# Side-chain replacements in a minibinder against the C repressor

The starting design is a 69-residue, three-helix minibinder directed at the C repressor.

Target sequence: MRKYLAGSLPGTDNLVSMARAAKVSIAWLAAGEGQKVLQKEAAYSGEDGVYAYIPLYDARCSSGHGSWNERARILTHLAFTRYSLRKKGLSPENLACLRNDGDSMLGLIDDDDTVMIDLSRDSLEGEGVYVILLDDHLFAKRLQRQFDGAIHIISENKAYPMMTVPRASMNQLQIIGRVVWAGGWLI

Starting binder: QSAEELFRDIVRNSRTMSPAEFSERVDEFFDELERAADGDFSDAERRRIRRMQRVALLLFIKQERLARR

In silico complex, binder last:
Amino acid sequence: MRKYLAGSLPGTDNLVSMARAAKVSIAWLAAGEGQKVLQKEAAYSGEDGVYAYIPLYDARCSSGHGSWNERARILTHLAFTRYSLRKKGLSPENLACLRNDGDSMLGLIDDDDTVMIDLSRDSLEGEGVYVILLDDHLFAKRLQRQFDGAIHIISENKAYPMMTVPRASMNQLQIIGRVVWAGGWLI
Amino acid sequence: QSAEELFRDIVRNSRTMSPAEFSERVDEFFDELERAADGDFSDAERRRIRRMQRVALLLFIKQERLARR
Repeated sequence: MRKYLAGSLPGTDNLVSMARAAKVSIAWLAAGEGQKVLQKEAAYSGEDGVYAYIPLYDARCSSGHGSWNERARILTHLAFTRYSLRKKGLSPENLACLRNDGDSMLGLIDDDDTVMIDLSRDSLEGEGVYVILLDDHLFAKRLQRQFDGAIHIISENKAYPMMTVPRASMNQLQIIGRVVWAGGWLI
Repeated sequence: QSAEELFRDIVRNSRTMSPAEFSERVDEFFDELERAADGDFSDAERRRIRRMQRVALLLFIKQERLARR
């Protein structure tokens, strides 16, 4: 299956350049002749057309360009049809993309792949891949609830051992959100 | 207060802080990182800083989106 769809769209600077030259919103450009003219708001709402634009965040230390609004840096946006998001029960305003860091999910998610996270799905509602905070690190891991209430934390890469969070320790596990999509370049 | 202390406070208390307190702590964390940004960091230190930034960013985005409800 090809993994190049979202990363192949124009980057943030390309979208801004096209919108500036044409005096139109990013949503209008992605959807053709839209009804509204919105800058970046359409990336979250999807109100104007066929596409929703989901931000790809990258939190780097500000290299001296620094106001706080740069702390929530958006590298680019990934476009998904509103149809496909709706069919999966996803609301664009709850979605964020990040780069995957590491190889613990190799076989499903490669290092430097992009993952899309539904931030509203922050409790374990079924087996799935979640972004979790464990100590001070983020991991994308498969979580599975056990009959005794424990949660297994499973890497798709079998070089990583399974971890178990017993029921008594559930407050030590923070689920940030559910991974609902992953993609990357094969080149 | 060092960036690491601010970060641990953010992580420890993210679910119990008011939105205003949380935003202020995240602002302080990134301000402290910005003050340190021109330092000579090892590759390991830079990776650790990026990890802290990613955590703080996600918690901030999540808080902002929940505050809209």

The binder's third helix supplies most of the interface. Its Val55 and Leu58 cover a hydrophobic patch formed by target Leu98, Leu133, Leu138 and Ile176, while its Lys62 and Arg65 hydrogen-bond to the target backbone. Helix 2 lies against target Trp68 and Arg71, and helix 1 reaches target Leu133, Asp136 and Gln174. All structures and binding effects described here, however plausible, are computed predictions rather than measurements.

## 1. Glu34→Ile and Arg54→Ala

Binder Glu34, in helix 2, forms a salt bridge with target Arg71, and binder Arg54, in helix 3, hydrogen-bonds to the backbone of target Arg99. The pair of replacements is a predicted loss for binding.

The variant has no reliable placement on the target. Neither new side chain can make the old polar interaction, but their effects cannot be separated. The starting design is kept.

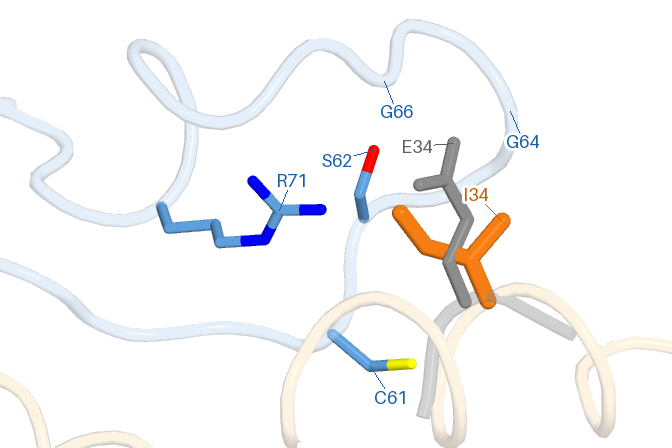
Glu34→Ile laid onto the starting pose near target Cys61 and Arg71, with the old side chain gray, the new one orange and target residues blue. Only one of the repeated predictions is pictured each time, with dashes for its possible hydrogen bonds; the text follows the consensus of the predictions, so the two can differ.

## 2. Arg54→Glu

This variant changes only binder Arg54, the partner of the target Arg99 backbone. The replacement is predicted to make the binder bind far better.

Glu54 only grazes target Ala59, Arg60 and Leu138, but the pose shifts. Binder Arg15 and Arg48 gain salt bridges to target Asp122 and Asp136, respectively, while binder Asp31 loses its bridge to target Arg71. A negative charge probably suits the neighborhood of target Arg60 and Arg99 better than a positive one. This becomes the best design so far.

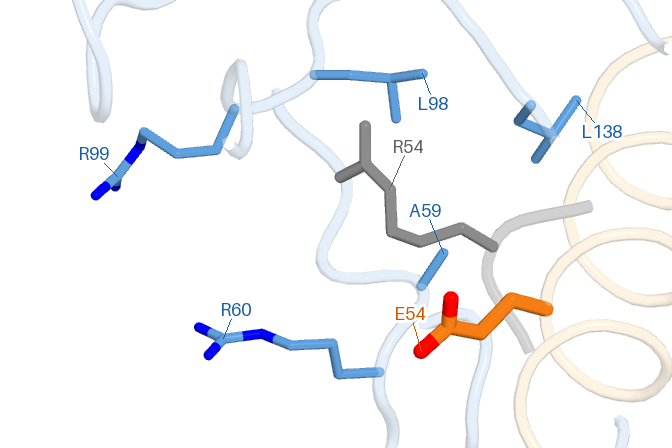
Arg54→Glu with target Ala59, Arg60, Arg99 and Leu138.

## 3. Ser23→Arg, Leu57→Phe, Ile61→Val and Gln63→Lys

In helix 3, Leu57 rests on target Trp68 and Arg71, Ile61 meets target Tyr57 and Ala72, and Gln63 has no stable partner. Ser23, in helix 2, brushes target Trp68. The variant is predicted to bind the target better.

Phe57 spreads across target Tyr57, Asp58, Ala59, Cys61, Ala72 and Arg73, and Val61 retains target Tyr57. Lys63 remains free, while Arg23 sits near the like charge of target Arg71. The broad aromatic packing is a plausible source of the gain, although it is not tested alone. All four replacements are carried forward.

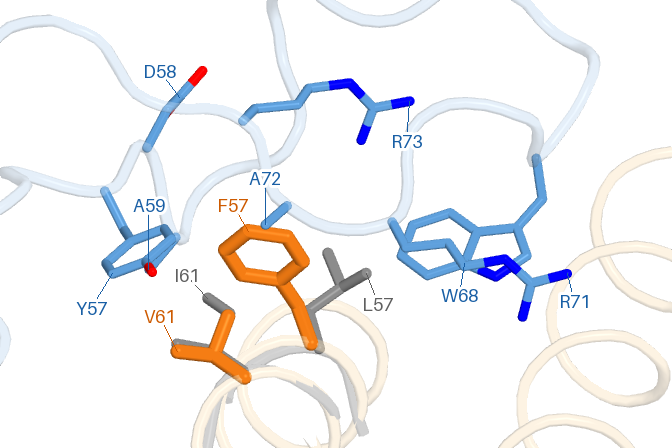
Leu57→Phe and Ile61→Val with target Tyr57, Ala59, Ala72 and Arg73.

## 4. Phe60→Tyr and Arg65→Tyr

In helix 3, Phe60 lies against target Trp68. Arg65 contacts target Pro55, Glu93 and Leu119 and hydrogen-bonds to the backbone of target Pro92, Glu93 and Leu95. The pair is predicted to reduce affinity.

Tyr60 keeps the tryptophan contact. Tyr65 hydrogen-bonds to target Asn94 and touches target Leu119 and Ser120, but the backbone bonds disappear. A single hydroxyl is probably a poor substitute for arginine's several donors. Neither replacement is kept.

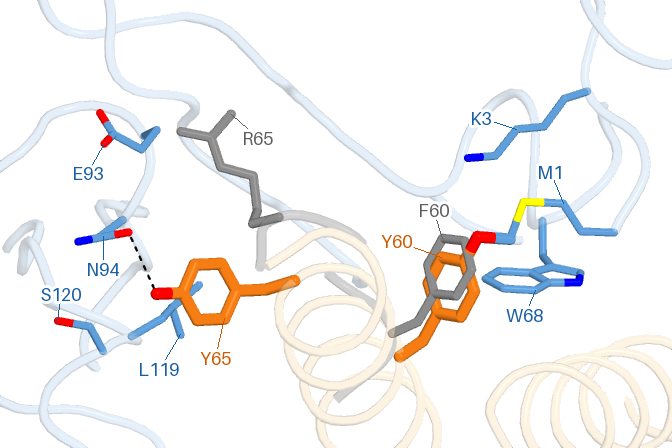
Arg65→Tyr and Phe60→Tyr with target Trp68, Glu93, Asn94 and Leu119.

## 5. Phe30→Tyr and Arg51→Lys

Phe30, in helix 2, packs against target Trp68. Arg51, in helix 3, forms a salt bridge with target Asp136 and both hydrogen-bonds to and rests on target His137. With these replacements, predicted binding goes down.

Tyr30 adds a hydrogen bond to target Arg73, while Lys51 turns to target Asp101, leaving both former partners. Lysine preserves the charge but lacks the flat guanidinium group, which may matter beside the histidine. The variant is set aside.

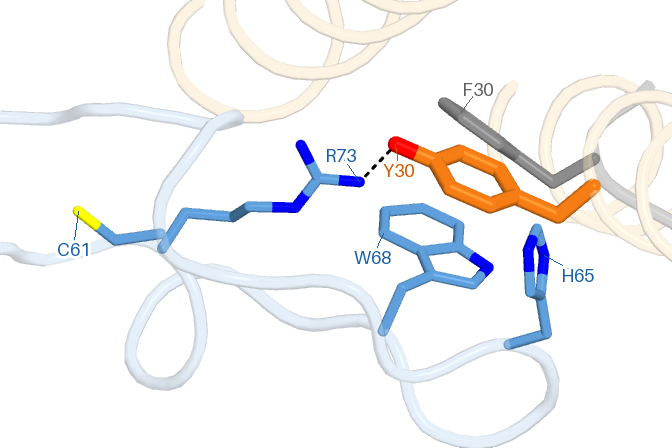
Phe30→Tyr with target Trp68 and Arg73.

## 6. Glu34→Leu and Arg69→Glu

Binder Glu34 now only skims target His65 and Gly66, and the binder's C-terminal Arg69 lies against target Glu93. This pair is a large predicted loss for binding.

Leu34 stays marginal, near target Gly64 and His65, and Glu69 has no lasting contact. Repulsion from target Glu93 may contribute, as may placing leucine beside a polar loop, but the small contact changes do not explain so large a drop. Both replacements are dropped.

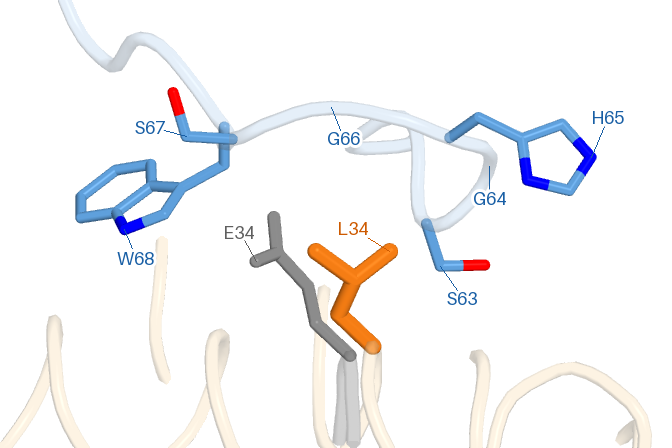
Glu34→Leu with target Gly64, His65 and Gly66.

## 7. Ser14→Gln, Arg23→Asp, Asp27→Met and Phe57→Met

Ser14, in helix 1, hydrogen-bonds to target Gln174. In helix 2, Arg23 is near target Arg71, and Asp27 touches and hydrogen-bonds to target Trp68. Phe57 covers the surface around target Tyr57, Ala59 and Arg73. Together, the replacements are expected to make the binder bind far worse.

Gln14 keeps its hydrogen bond, Asp23 has no partner and Met27 meets target Ile26. The pose shifts, Met57 touches only target Ala72, and binder Val26 and Phe30 leave target Trp68. The loss of packing around both aromatic sites is a likely cause. The best design so far is unchanged.

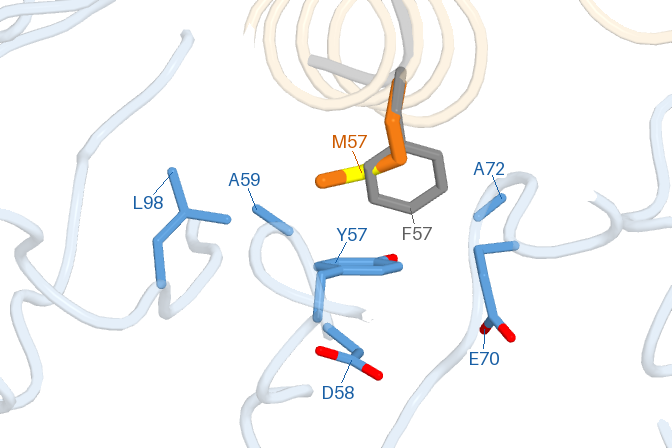
Phe57→Met, with the old binder laid onto the new pose, near target Tyr57, Ala59 and Ala72.

## 8. Asp27→Gly and Leu58→Val

Binder Asp27 is hydrogen-bonded to target Trp68, and Leu58, in the middle of helix 3, sits on target Leu98, Leu138 and Ile176. This variant is predicted to bind the target more tightly.

Gly27 hardly reaches the tryptophan, and Val58 keeps only the two leucines. Elsewhere, binder Glu54 settles on target Leu138, Lys62 gains a bond to the backbone of target Ile175, and Arg15 meets target Gln174. Smaller side chains may let the helices seat more favorably, though neither replacement can be credited alone. Both are carried forward.

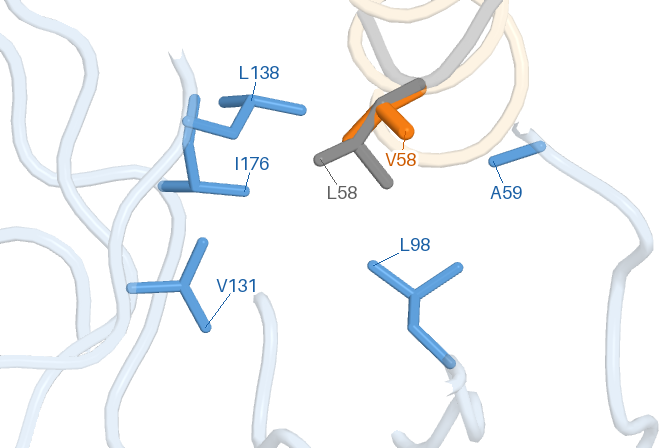
Leu58→Val with target Leu98, Leu138 and Ile176.

## 9. Val55→Met, Leu59→Asp, Phe60→Tyr and Lys62→Trp

All four positions are in helix 3. Val55 packs on target Leu133 and Leu138, Leu59 lightly touches target Leu133, Gln174 and Ile176, and Phe60 meets target Trp68. Lys62 pairs with target Asp122 and bonds to the backbone of target Ile175 and Ile176. The set is predicted to reduce affinity sharply.

No dependable pose emerges. Plausibly, tryptophan is too bulky for the lysine's site and lacks its charge, while aspartate is poorly suited to the edge of a hydrophobic patch. None of the replacements is kept.

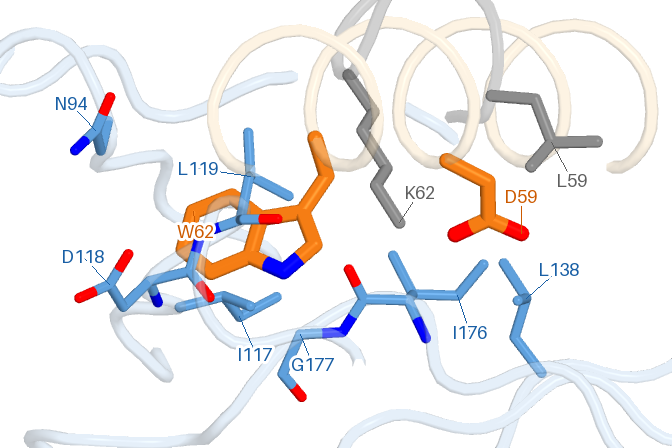
Lys62→Trp and Leu59→Asp laid onto the earlier pose near target Leu119, Leu138 and Ile176.

## 10. Ser14→His, Val26→Thr, Arg51→Gln and Leu66→Lys

Binder Ser14 bonds to target Gln174, Val26 rests on target Trp68, and Arg51 engages target Asp136 and His137. Leu66, late in helix 3, covers target Leu119 and Ser120. Predicted binding falls steeply with these replacements.

The pose shifts. His14 keeps its hydrogen bond and Gln51 retains target His137, but the Asp136 bridge from position 51 is gone, and Thr26 and Lys66 lose contact. Making two hydrophobic contact residues polar probably adds to the cost of the lost charge pair. The variant is not retained.

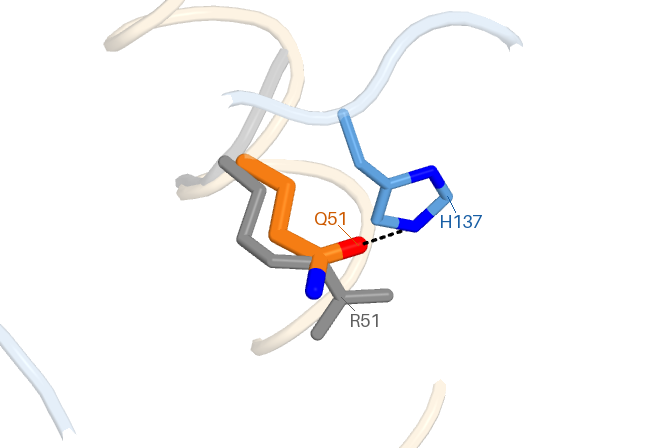
Arg51→Gln, with the old binder laid onto the new pose, beside target His137.

## 11. Gln1→Pro

The binder's N-terminal Gln1 makes no persistent contact with the target. The replacement is predicted to be neutral for binding.

Pro1 is equally detached, which likely explains the result. Gln1 stays.

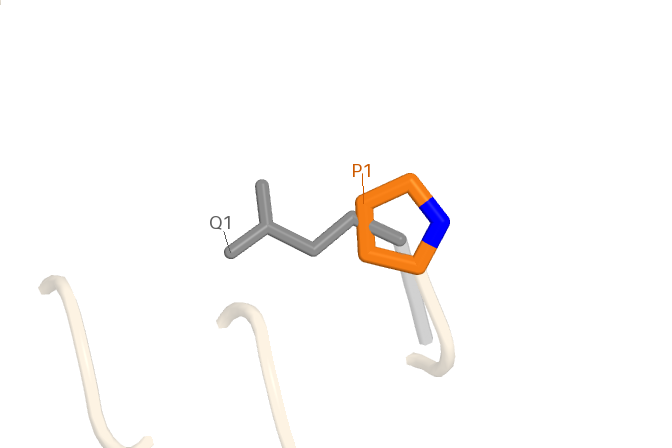
Gln1→Pro, with no target residue close enough to be drawn.

## 12. Gln1→Pro, Asp31→Ala, Glu45→Gln and Val55→Ile

Binder Gln1, Asp31 in helix 2 and Glu45 in helix 3 lack stable target partners, whereas Val55 contacts target Leu133 and Leu138. The replacements are expected to leave the binder binding much as before.

The first three positions remain free, and Ile55 additionally reaches target Asp136. Binder Arg8 gains a salt bridge to that aspartate as binder Arg51 loses its own, so the changes may offset each other. The best design so far stands.

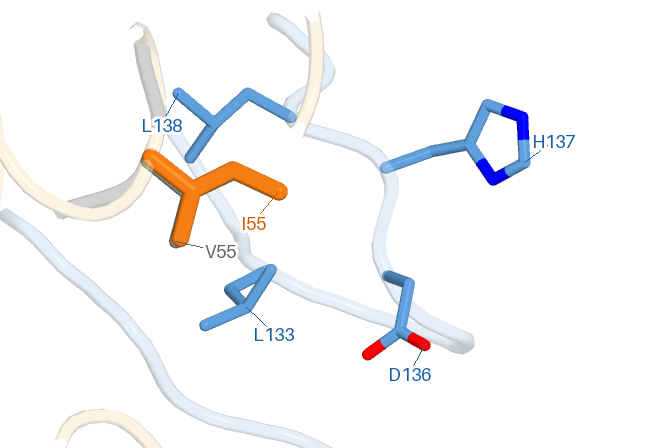
Val55→Ile with target Leu133, Asp136 and Leu138.

## 13. Phe7→Tyr and Arg68→Ala

Phe7, in helix 1, lies against target Asp136, and binder Arg68, at the end of helix 3, has no steady partner. The variant is predicted to bind the target about equally well.

Ala68 stays free. Tyr7 adds a hydrogen bond to target Asp136, but binder Arg51 loses its salt bridge there, suggesting an even exchange. Neither replacement is adopted.

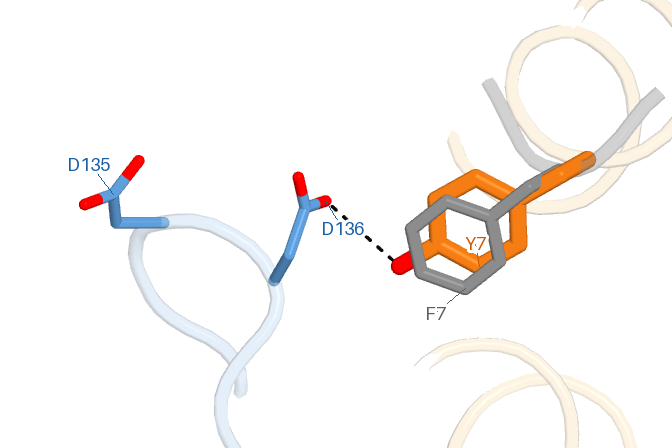
Phe7→Tyr with target Asp135 and Asp136.

## 14. Val55→Ile

Here binder Val55, on target Leu133 and Leu138, is replaced alone. The change is predicted to be affinity-neutral.

Ile55 keeps both leucines and touches target Asp136, whose salt bridge again passes from binder Arg51 to Arg8. Binder Phe7 loses target Asp136, and Val58 loses target Leu98. The extra carbon appears to fit but to offer no net benefit, and Val55 remains.

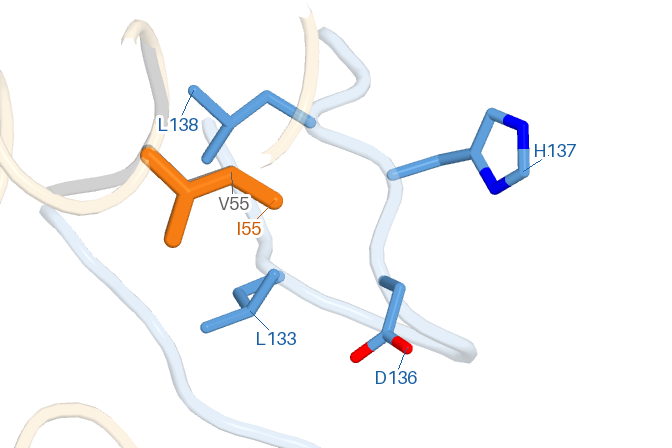
Val55→Ile with target Leu133, Asp136, His137 and Leu138.

## 15. Gly27→Pro, Phe30→Arg, Gln53→Glu and Val61→Ile

In helix 2, Gly27 grazes target Trp68 and Phe30 packs against it. In helix 3, Gln53 brushes target Cys61 and Val61 rests on target Tyr57. With these replacements, predicted binding declines.

Glu53 gains a hydrogen bond to target Trp68 and a salt bridge to target Arg73, and Ile61 adds target Glu70. Pro27 loses contact, and Arg30 keeps the tryptophan but approaches the like charge of target Arg73. That repulsion and a proline within a helix may outweigh the gains. The variant is set aside.

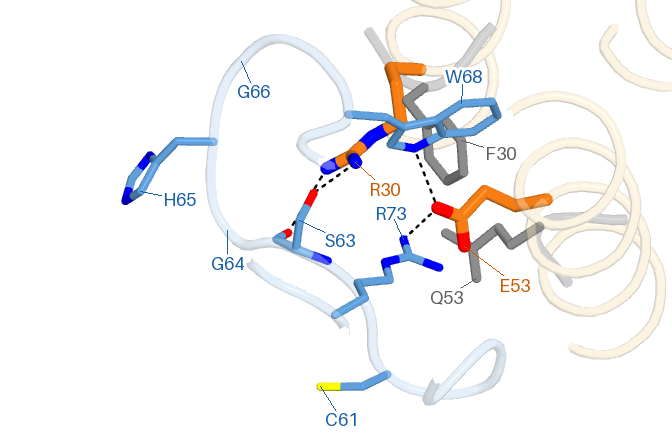
Phe30→Arg and Gln53→Glu with target Cys61, Trp68 and Arg73.

## The final design

The best design overall is variant 8, which carries Ser23→Arg, Asp27→Gly, Arg54→Glu, Leu57→Phe, Leu58→Val, Ile61→Val and Gln63→Lys. It is predicted to bind far better than the starting design, with a confidently modelled interface.

Final binder: QSAEELFRDIVRNSRTMSPAEFRERVGEFFDELERAADGDFSDAERRRIRRMQEVAFVLFVKKERLARR

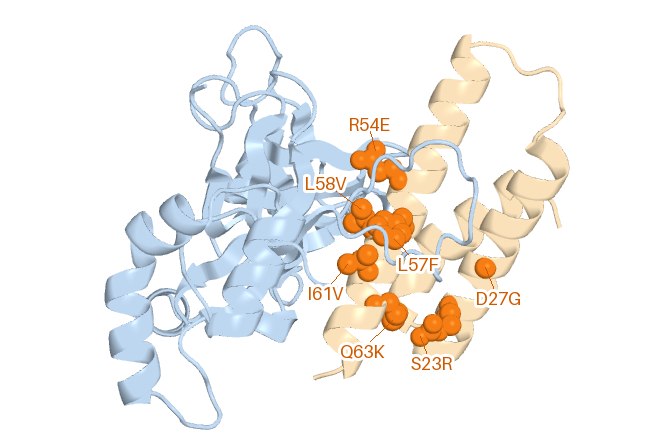
The final complex, with the target pale blue, the binder pale orange and side chains that differ from the start as orange spheres.

## What the target wants from a binder

The predictions favor a third helix with compact hydrophobic residues over target Leu98, Leu133 and Leu138: valine or isoleucine at binder position 55 and valine at 58. They favor phenylalanine at 57 and valine at 61 against target Tyr57, and binder Val26, Phe30 and Phe60 around target Trp68. Binder Leu66 adds cover over target Leu119.

The preferred charges depend on location. Glutamate in place of arginine at binder position 54, near target Arg60, is the only predicted gain traced to a single replacement. Positive residues are favored elsewhere: binder Arg48 and Arg51 at target Asp136, Lys62 at target Asp122 and the Ile175–Ile176 backbone, Arg65 at the backbone of target Pro92 and Leu95, and Arg69 near target Glu93 and Asn94.

The predictions argue against replacing binder Arg51, Lys62, Arg65 or Arg69, making the hydrophobic contact positions polar, or putting proline inside helix 2, although these cautions all come from combined replacements. An added hydrogen bond or salt bridge does not ensure better predicted binding, particularly when it displaces an existing one.